# Tuning a nanobody against ketosteroid isomerase

Target, ketosteroid isomerase from Niastella yeongjuensis (possibly one domain): MLKNQALIKLAYVAFNARNIDAILEVMHPEVKWPMAWGGGYANGHDEVRDYWEKQWKELDPHVTPVGFRERENGTLEVEVAQLVKDLAGNILFDGKVFHVYVINDGLLQRMEIEQ

Starting nanobody: QVQLVESGGGLVQAGGSLRLSCAASGRTVNIFNMGWFRQAPGKEREIVGAINWFFGSTYYADSVRGRVTISRDYAQNTVYLQMNSLKPEDTAVYYCAASRSLIRDENISESDFDYWGQGTQVTVSS

Co-folded model of the target and the binder:
Amino acid sequence: MLKNQALIKLAYVAFNARNIDAILEVMHPEVKWPMAWGGGYANGHDEVRDYWEKQWKELDPHVTPVGFRERENGTLEVEVAQLVKDLAGNILFDGKVFHVYVINDGLLQRMEIEQ
Amino acid sequence: QVQLVESGGGLVQAGGSLRLSCAASGRTVNIFNMGWFRQAPGKEREIVGAINWFFGSTYYADSVRGRVTISRDYAQNTVYLQMNSLKPEDTAVYYCAASRSLIRDENISESDFDYWGQGTQVTVSS
């Protein structure tokens, strides 16, 4: 529980610092990371890297965990304060979402975004 | 709370191109998706395509794939539908739609969208 929370916090710090290598070190090699429409998920480290590098060319997202809850099915729910700006600084999203993680072998294996 | 205004419709000859615009106003922060639908006379309204506002991924219906492109302009709160190689069967009223909910790619329908524009007429002559 606390070890998994620390893992996720480290991943968010690395994400906000745009440190892809540090994020991928805590991700399972077969990670499934949600993308919208275009295939559902980025699968594995290479696809996740490509997805975020494209995203950051147009968007400036920032994620702050504000709460953790273990669900009955064993997944870890993170309440996230998410702020998304465009590169000119205009706010596109400012609100709370939930990130629901499956963690295997001490690595982030799957995430879902819920509202 | 959110108003959507389509523009750019009109009469065009077959083989031609049109660019539709949809300007969003009001409480536009936290919109996740925008899409284009169309309704031909006597037919049900159908999806043309959609874009995830933040991630930029797009979906296109098979009937228009390869002929349309959806893009967005964050500064103007505007989504565009570029239509090329137009055919008479593309004649329809085109509607812009927006959603505050995440839409998964398997099953995009009208019910996934919360806000709708008034529509703009596109007429493709032979």

The site combined a target loop around W37 with strands carrying L92, F93 and E112. In the starting model, all three of the binder's CDR loops converged on target W37, CDR1 lay against target F93, and CDR3 reached the target's terminal Q115.

Structures and effects alike were computed, not measured, with each effect based on how a structure prediction rated the interface. Numbering is sequential along each chain and follows no antibody scheme. Every mutation was in the binder, and each variant was compared with the baseline, the best design up to that point.

## 1. I31->L and W53->I

Predicted affinity rose with I31->L in CDR1 and W53->I in CDR2, and both entered the baseline. Binder W53 had only grazed target L92, whereas I53 packed against it, and position 31 went from no steady contact to brushing the same leucine. Binder Y59 also gained contact with target W37. A compact aliphatic side chain may fit beside the leucine better than an indole, though neither mutation was tested alone.

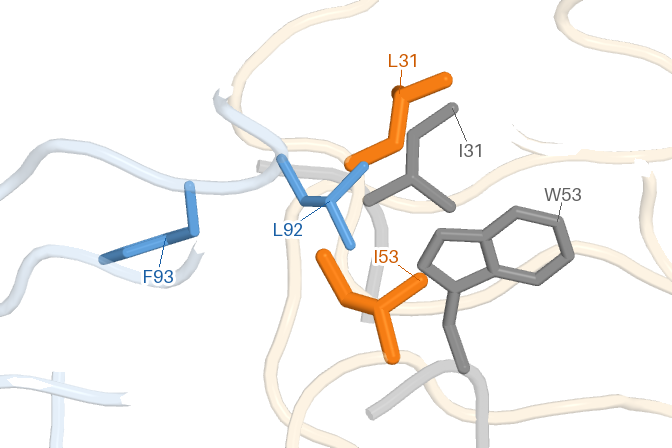
W53->I and I31->L near target L92 and F93, with old side chains gray, new ones orange and target residues blue. Each close-up shows one of several predicted models, with close polar atoms joined by dashes; the text follows the consensus of the predictions, so the two can differ.

## 2. T58->V, L102->Y and I108->L

Combining T58->V, L102->Y and I108->L gave a predicted loss, so the baseline stood. In CDR3, Y102 kept the leucine's contacts with target I113 and Q115, and L108 still met target W37. In CDR2, V58 gave up only a marginal touch on that tryptophan. These contacts did not explain the loss.

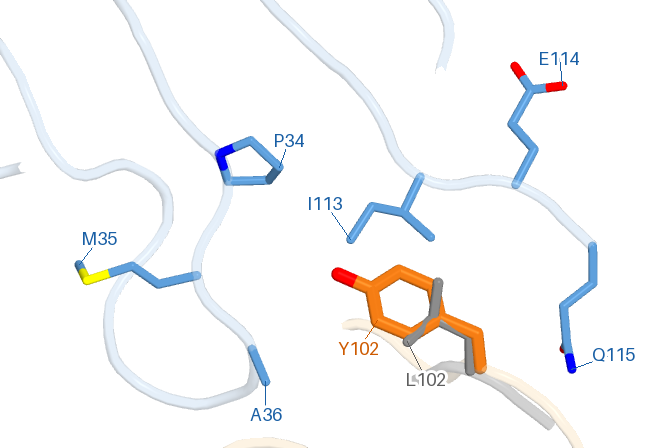
L102->Y beside target I113, E114 and Q115.

## 3. V29->K, N52->S and I108->L

V29->K, N52->S and I108->L together were expected to enhance affinity, and all were carried forward. Binder V29 had skimmed the target strand from I91 to D94, while K29 settled against I91, perhaps using its long hydrocarbon stem. The smaller binder S52 left target A36 but stayed on target W37, as did binder L108.

New hydrogen bonds joined binder N33 to target W37, binder S57 to the target M35 backbone, and the backbones of binder R104 and target G38. The gain may reflect better seating of this target loop.

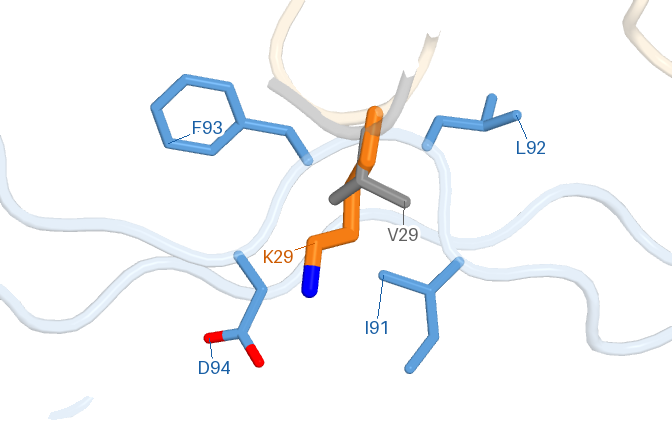
V29->K along target I91, L92, F93 and D94.

## 4. I51->S, I53->W and R104->L

With I51->S, I53->W and R104->L, predicted affinity fell steeply, and the variant was dropped. It could not be placed reliably, leaving only the old contacts as evidence. Binder I51 had scarcely met the target, I53 had rested on target L92, and R104 had formed a salt bridge with target E112. Leucine cannot supply that charge, which offers one plausible cause.

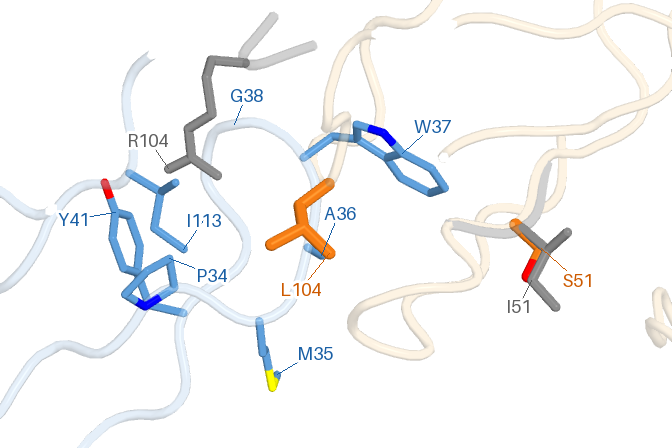
R104->L and I51->S, laid onto the baseline pose, near target residues P34 to G38.

## 5. K29->Y, F55->V and S101->Y

K29->Y, F55->V and S101->Y brought a large predicted loss and were discarded. No dependable complex emerged. Binder K29 had contacted target I91, and binder S101 had brushed target Q115. Binder F55 had spread across target P34, M35, A36 and I113, a surface that valine is probably too short to cover.

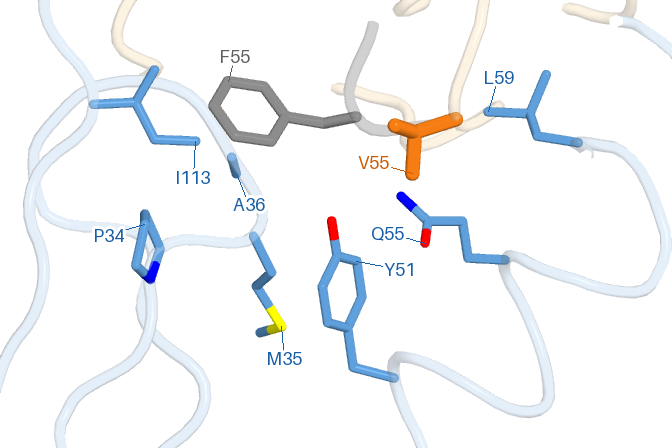
F55->V, overlaid on the baseline pose, among target P34, M35, A36 and I113.

## 6. F32->W and I53->V

The pair F32->W and I53->V was expected to reduce affinity and was not kept. Binder W32 retained target F93 and Q115 and added V97, but the shorter binder V53 left target L92 and merely grazed L59. The lost packing may have outweighed the added contact, or the indole may have fitted awkwardly.

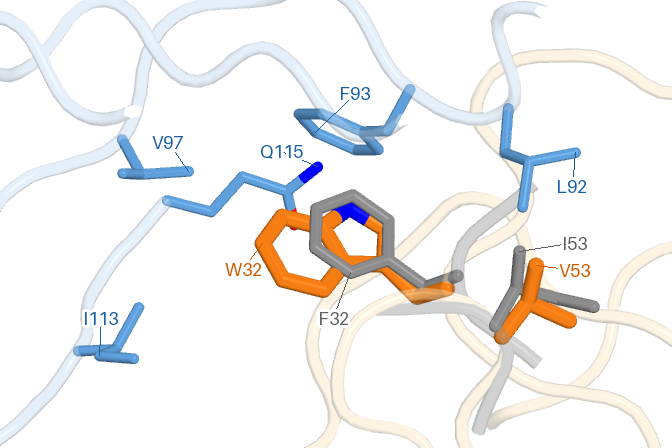
F32->W and I53->V with target L92, F93, V97 and Q115.

## 7. F54->L, I103->A and L108->T

Predicted affinity fell after F54->L, I103->A and L108->T, leaving the baseline in place. Binder L54 still touched target Q82 and F93 but no longer reached V97 or I113. Binder A103 and T108 both remained on target W37. All three mutations removed nonpolar bulk, so looser packing is a reasonable inference even where contacts survived.

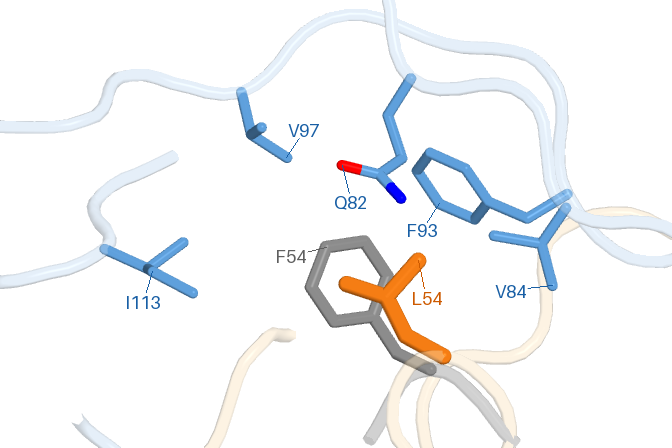
F54->L among target Q82, V84, F93, V97 and I113.

## 8. N30->V, I53->M and L102->S

N30->V, I53->M and L102->S were expected to reduce affinity greatly and were set aside. The variant's placement was uncertain. Previously, binder N30 had hydrogen-bonded to the target D94 backbone, binder I53 had met target L92, and binder L102 had covered target I113 to Q115. Valine's side chain cannot hydrogen-bond and serine offers little nonpolar surface, so several anchors may have weakened together.

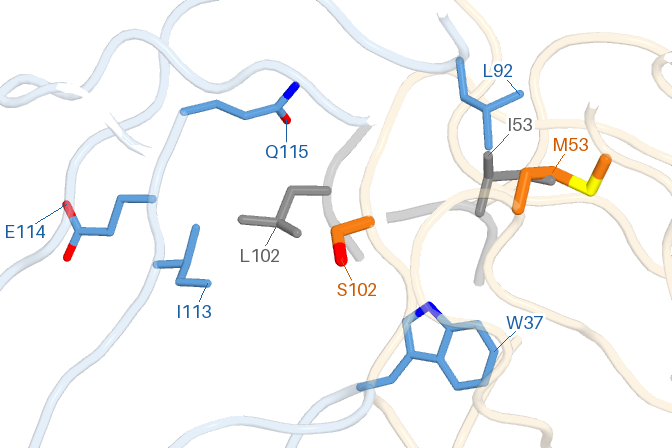
L102->S and I53->M, placed on the baseline pose, near target L92, I113, E114 and Q115.

## 9. S57->D and E106->S

S57->D and E106->S produced a large predicted gain and formed the new baseline. In CDR2, S57 had touched target A36 and hydrogen-bonded to the M35 backbone. Binder D57 instead bonded to the target A36 backbone and to target Y51, packing against both and against W37. A carboxylate can accept hydrogen bonds from a backbone amide and a tyrosine hydroxyl at once, which probably suited this spot.

Binder S106 contacted target G38 just as the glutamate had, while binder R104 gained packing with target P34 and a bond to the M35 backbone. The contacts pointed toward D57, but its contribution was not isolated.

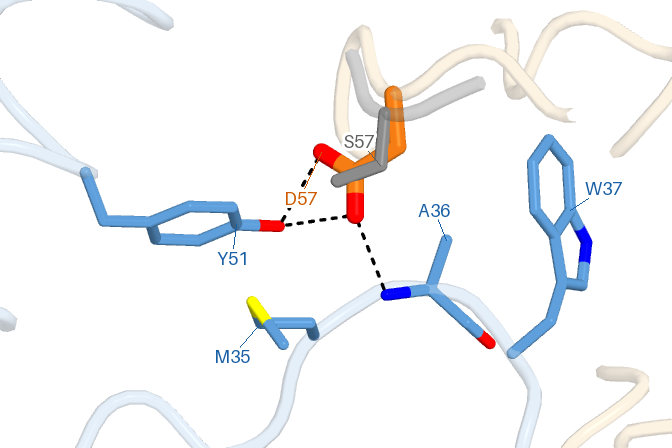
S57->D beside target M35, A36, W37 and Y51.

## 10. R104->Y and D105->Y

Introducing R104->Y and D105->Y sent predicted affinity sharply down, and neither was retained. The model found no convincing arrangement. Binder R104 had run along the target's glycine-rich loop, bonding to the backbone at M35, G38, G39 and G40 while pairing with target E112. Binder D105 had shared a backbone bond with target G38. Two neutral rings probably could not reproduce this polar network.

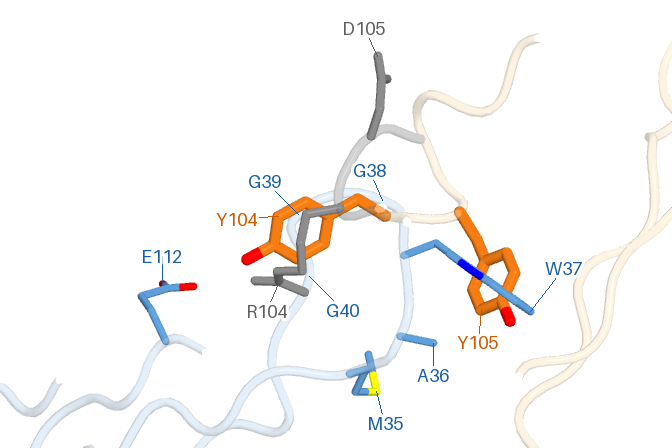
R104->Y and D105->Y, superimposed on the baseline pose, with target M35 to G40 and E112.

## 11. K29->L and R104->Q

For K29->L with R104->Q, the predicted loss was large and the baseline held. Binder L29 kept target I91 and traded D94 for L92 and F93. Binder Q104 lost the arginine's salt bridge and loop hydrogen bonds, only skimming target G38 and I113. Polarity alone seemed a poor substitute for arginine's reach and charge, although the CDR1 mutation may have contributed.

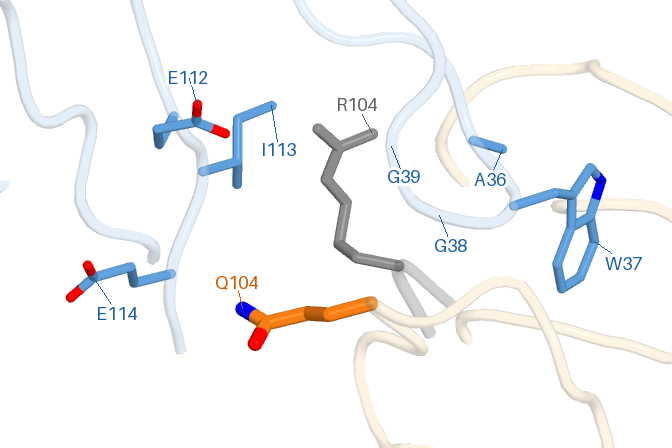
R104->Q near target G38, G39, E112 and I113.

## 12. F54->L and D57->S

F54->L and the reversion D57->S lowered predicted affinity substantially and were rejected. Binder L54 kept target Q82 but lost V84, F93, V97 and I113. Binder S57 returned to the target M35 backbone, giving up the bonds to A36 and Y51. The drop exceeded that of variant 7, which also carried L54, consistent with a role for the aspartate.

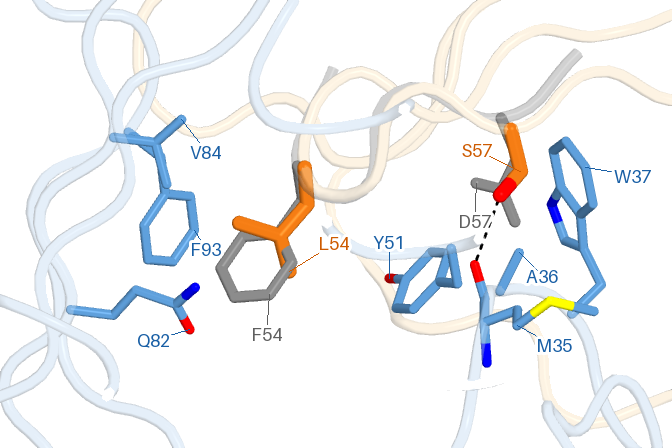
F54->L and D57->S with target M35, A36, Y51, Q82 and F93.

## 13. N30->Q and Y59->F

N30->Q and Y59->F left predicted affinity essentially unchanged, so the baseline stayed. Binder Q30 lost the asparagine's contacts with target L92 and F93 but preserved its bond to the D94 backbone, where binder K29 added another, possibly compensating. Binder F59 packed against target W37 as tyrosine had, suggesting that the hydroxyl was dispensable.

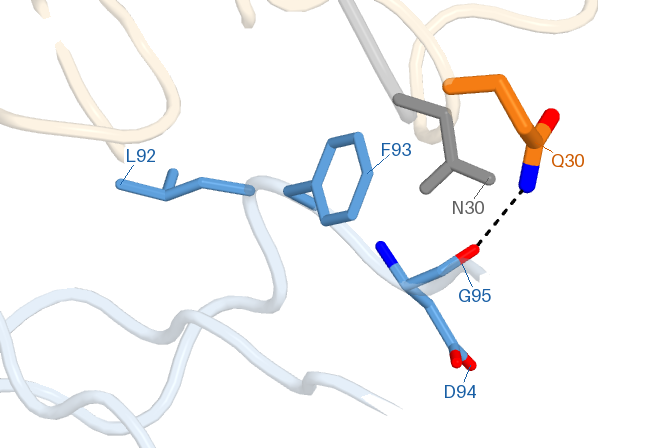
N30->Q along target L92, F93, D94 and G95.

## 14. S52->P and D57->G

S52->P plus D57->G led to a steep predicted loss and went no further. Position 52 shifted from target W37 to A36, and binder G57 only brushed those residues, making none of the aspartate's hydrogen bonds. Binder N33 also lost its bond to target W37. Besides removing the carboxylate, pairing a rigid proline with a flexible glycine may have reshaped CDR2.

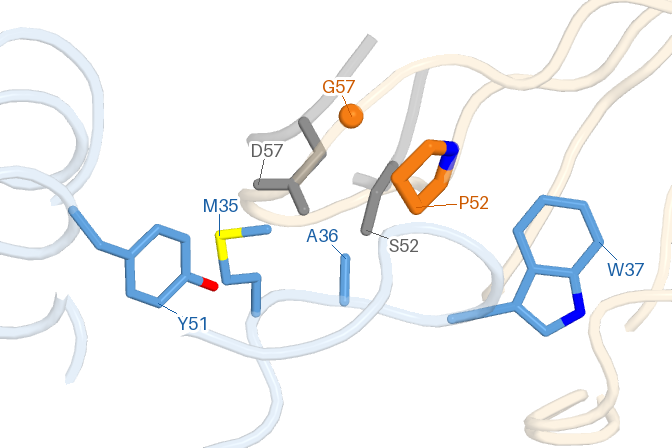
D57->G and S52->P near target M35, A36, W37 and Y51.

## 15. L31->N and R104->N

Together, L31->N and R104->N were expected to reduce affinity severely, and the baseline remained. The modelled complex was too uncertain to interpret. Binder L31 had hardly engaged target L92, so the likelier cause lay at position 104, where a short, neutral asparagine could not form the salt bridge to target E112.

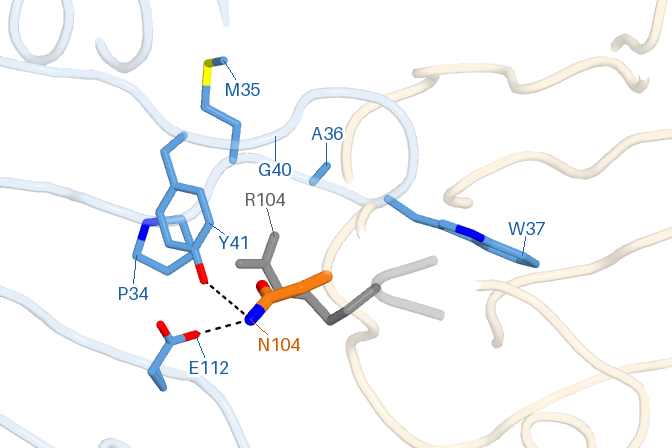
R104->N with target P34, M35, G40 and E112.

## 16. I53->M, F55->W and I103->L

With I53->M, F55->W and I103->L, predicted affinity fell far below the baseline, and none was adopted. No trustworthy binding geometry resulted. Binder I53 had contacted target L92, binder F55 target M35, A36 and I113, and binder I103 target W37. All three replacements were hydrophobic, suggesting that shape mattered at one or more of these positions.

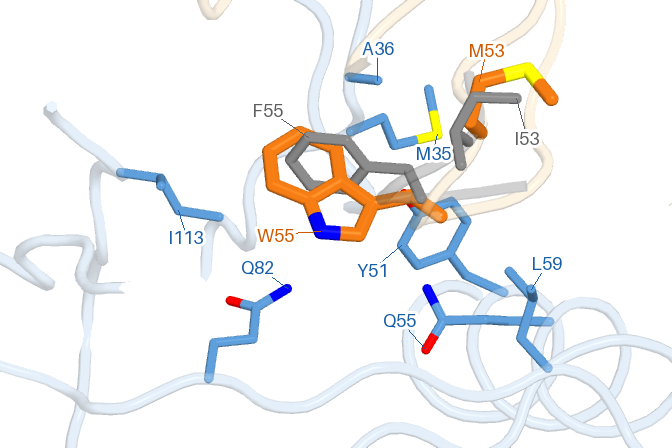
F55->W and I53->M near target M35, A36, Q55 and I113.

## The resulting design and the target's preferences

Variant 9 was the best overall, with predicted affinity far above the start. It carried V29->K, I31->L, N52->S, W53->I, S57->D, E106->S and I108->L.

Final nanobody: QVQLVESGGGLVQAGGSLRLSCAASGRTKNLFNMGWFRQAPGKEREIVGAISIFFGDTYYADSVRGRVTISRDYAQNTVYLQMNSLKPEDTAVYYCAASRSLIRDSNLSESDFDYWGQGTQVTVSS

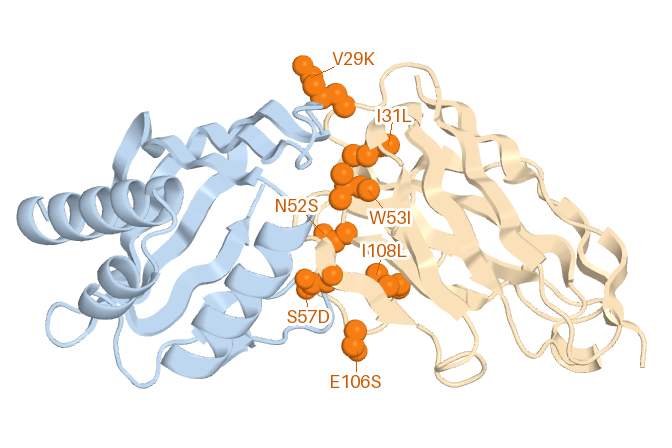
The final complex, with the target pale blue, the binder pale orange and mutated side chains as orange spheres.

The predictions favored a polar grip on the target loop from M35 to G40. That meant aspartate at binder position 57, bridging target A36 and Y51, and arginine at 104, following the loop backbone and pairing with target E112. Binder N33, A50, S52, Y59, I103 and L108 surrounded target W37.

On the nonpolar surfaces, the models preferred isoleucine at binder position 53 against target L92, phenylalanines at 32 and 54 against target F93, and phenylalanine at 55 and leucine at 102 against target I113. Either amide side chain served at binder position 30, and either tyrosine or phenylalanine at 59.

The predictions argued against replacing binder R104 or D57, shrinking the hydrophobic side chains, or enlarging F32 and F55 to tryptophan. Because every variant combined mutations, these preferences for individual positions remain inferences.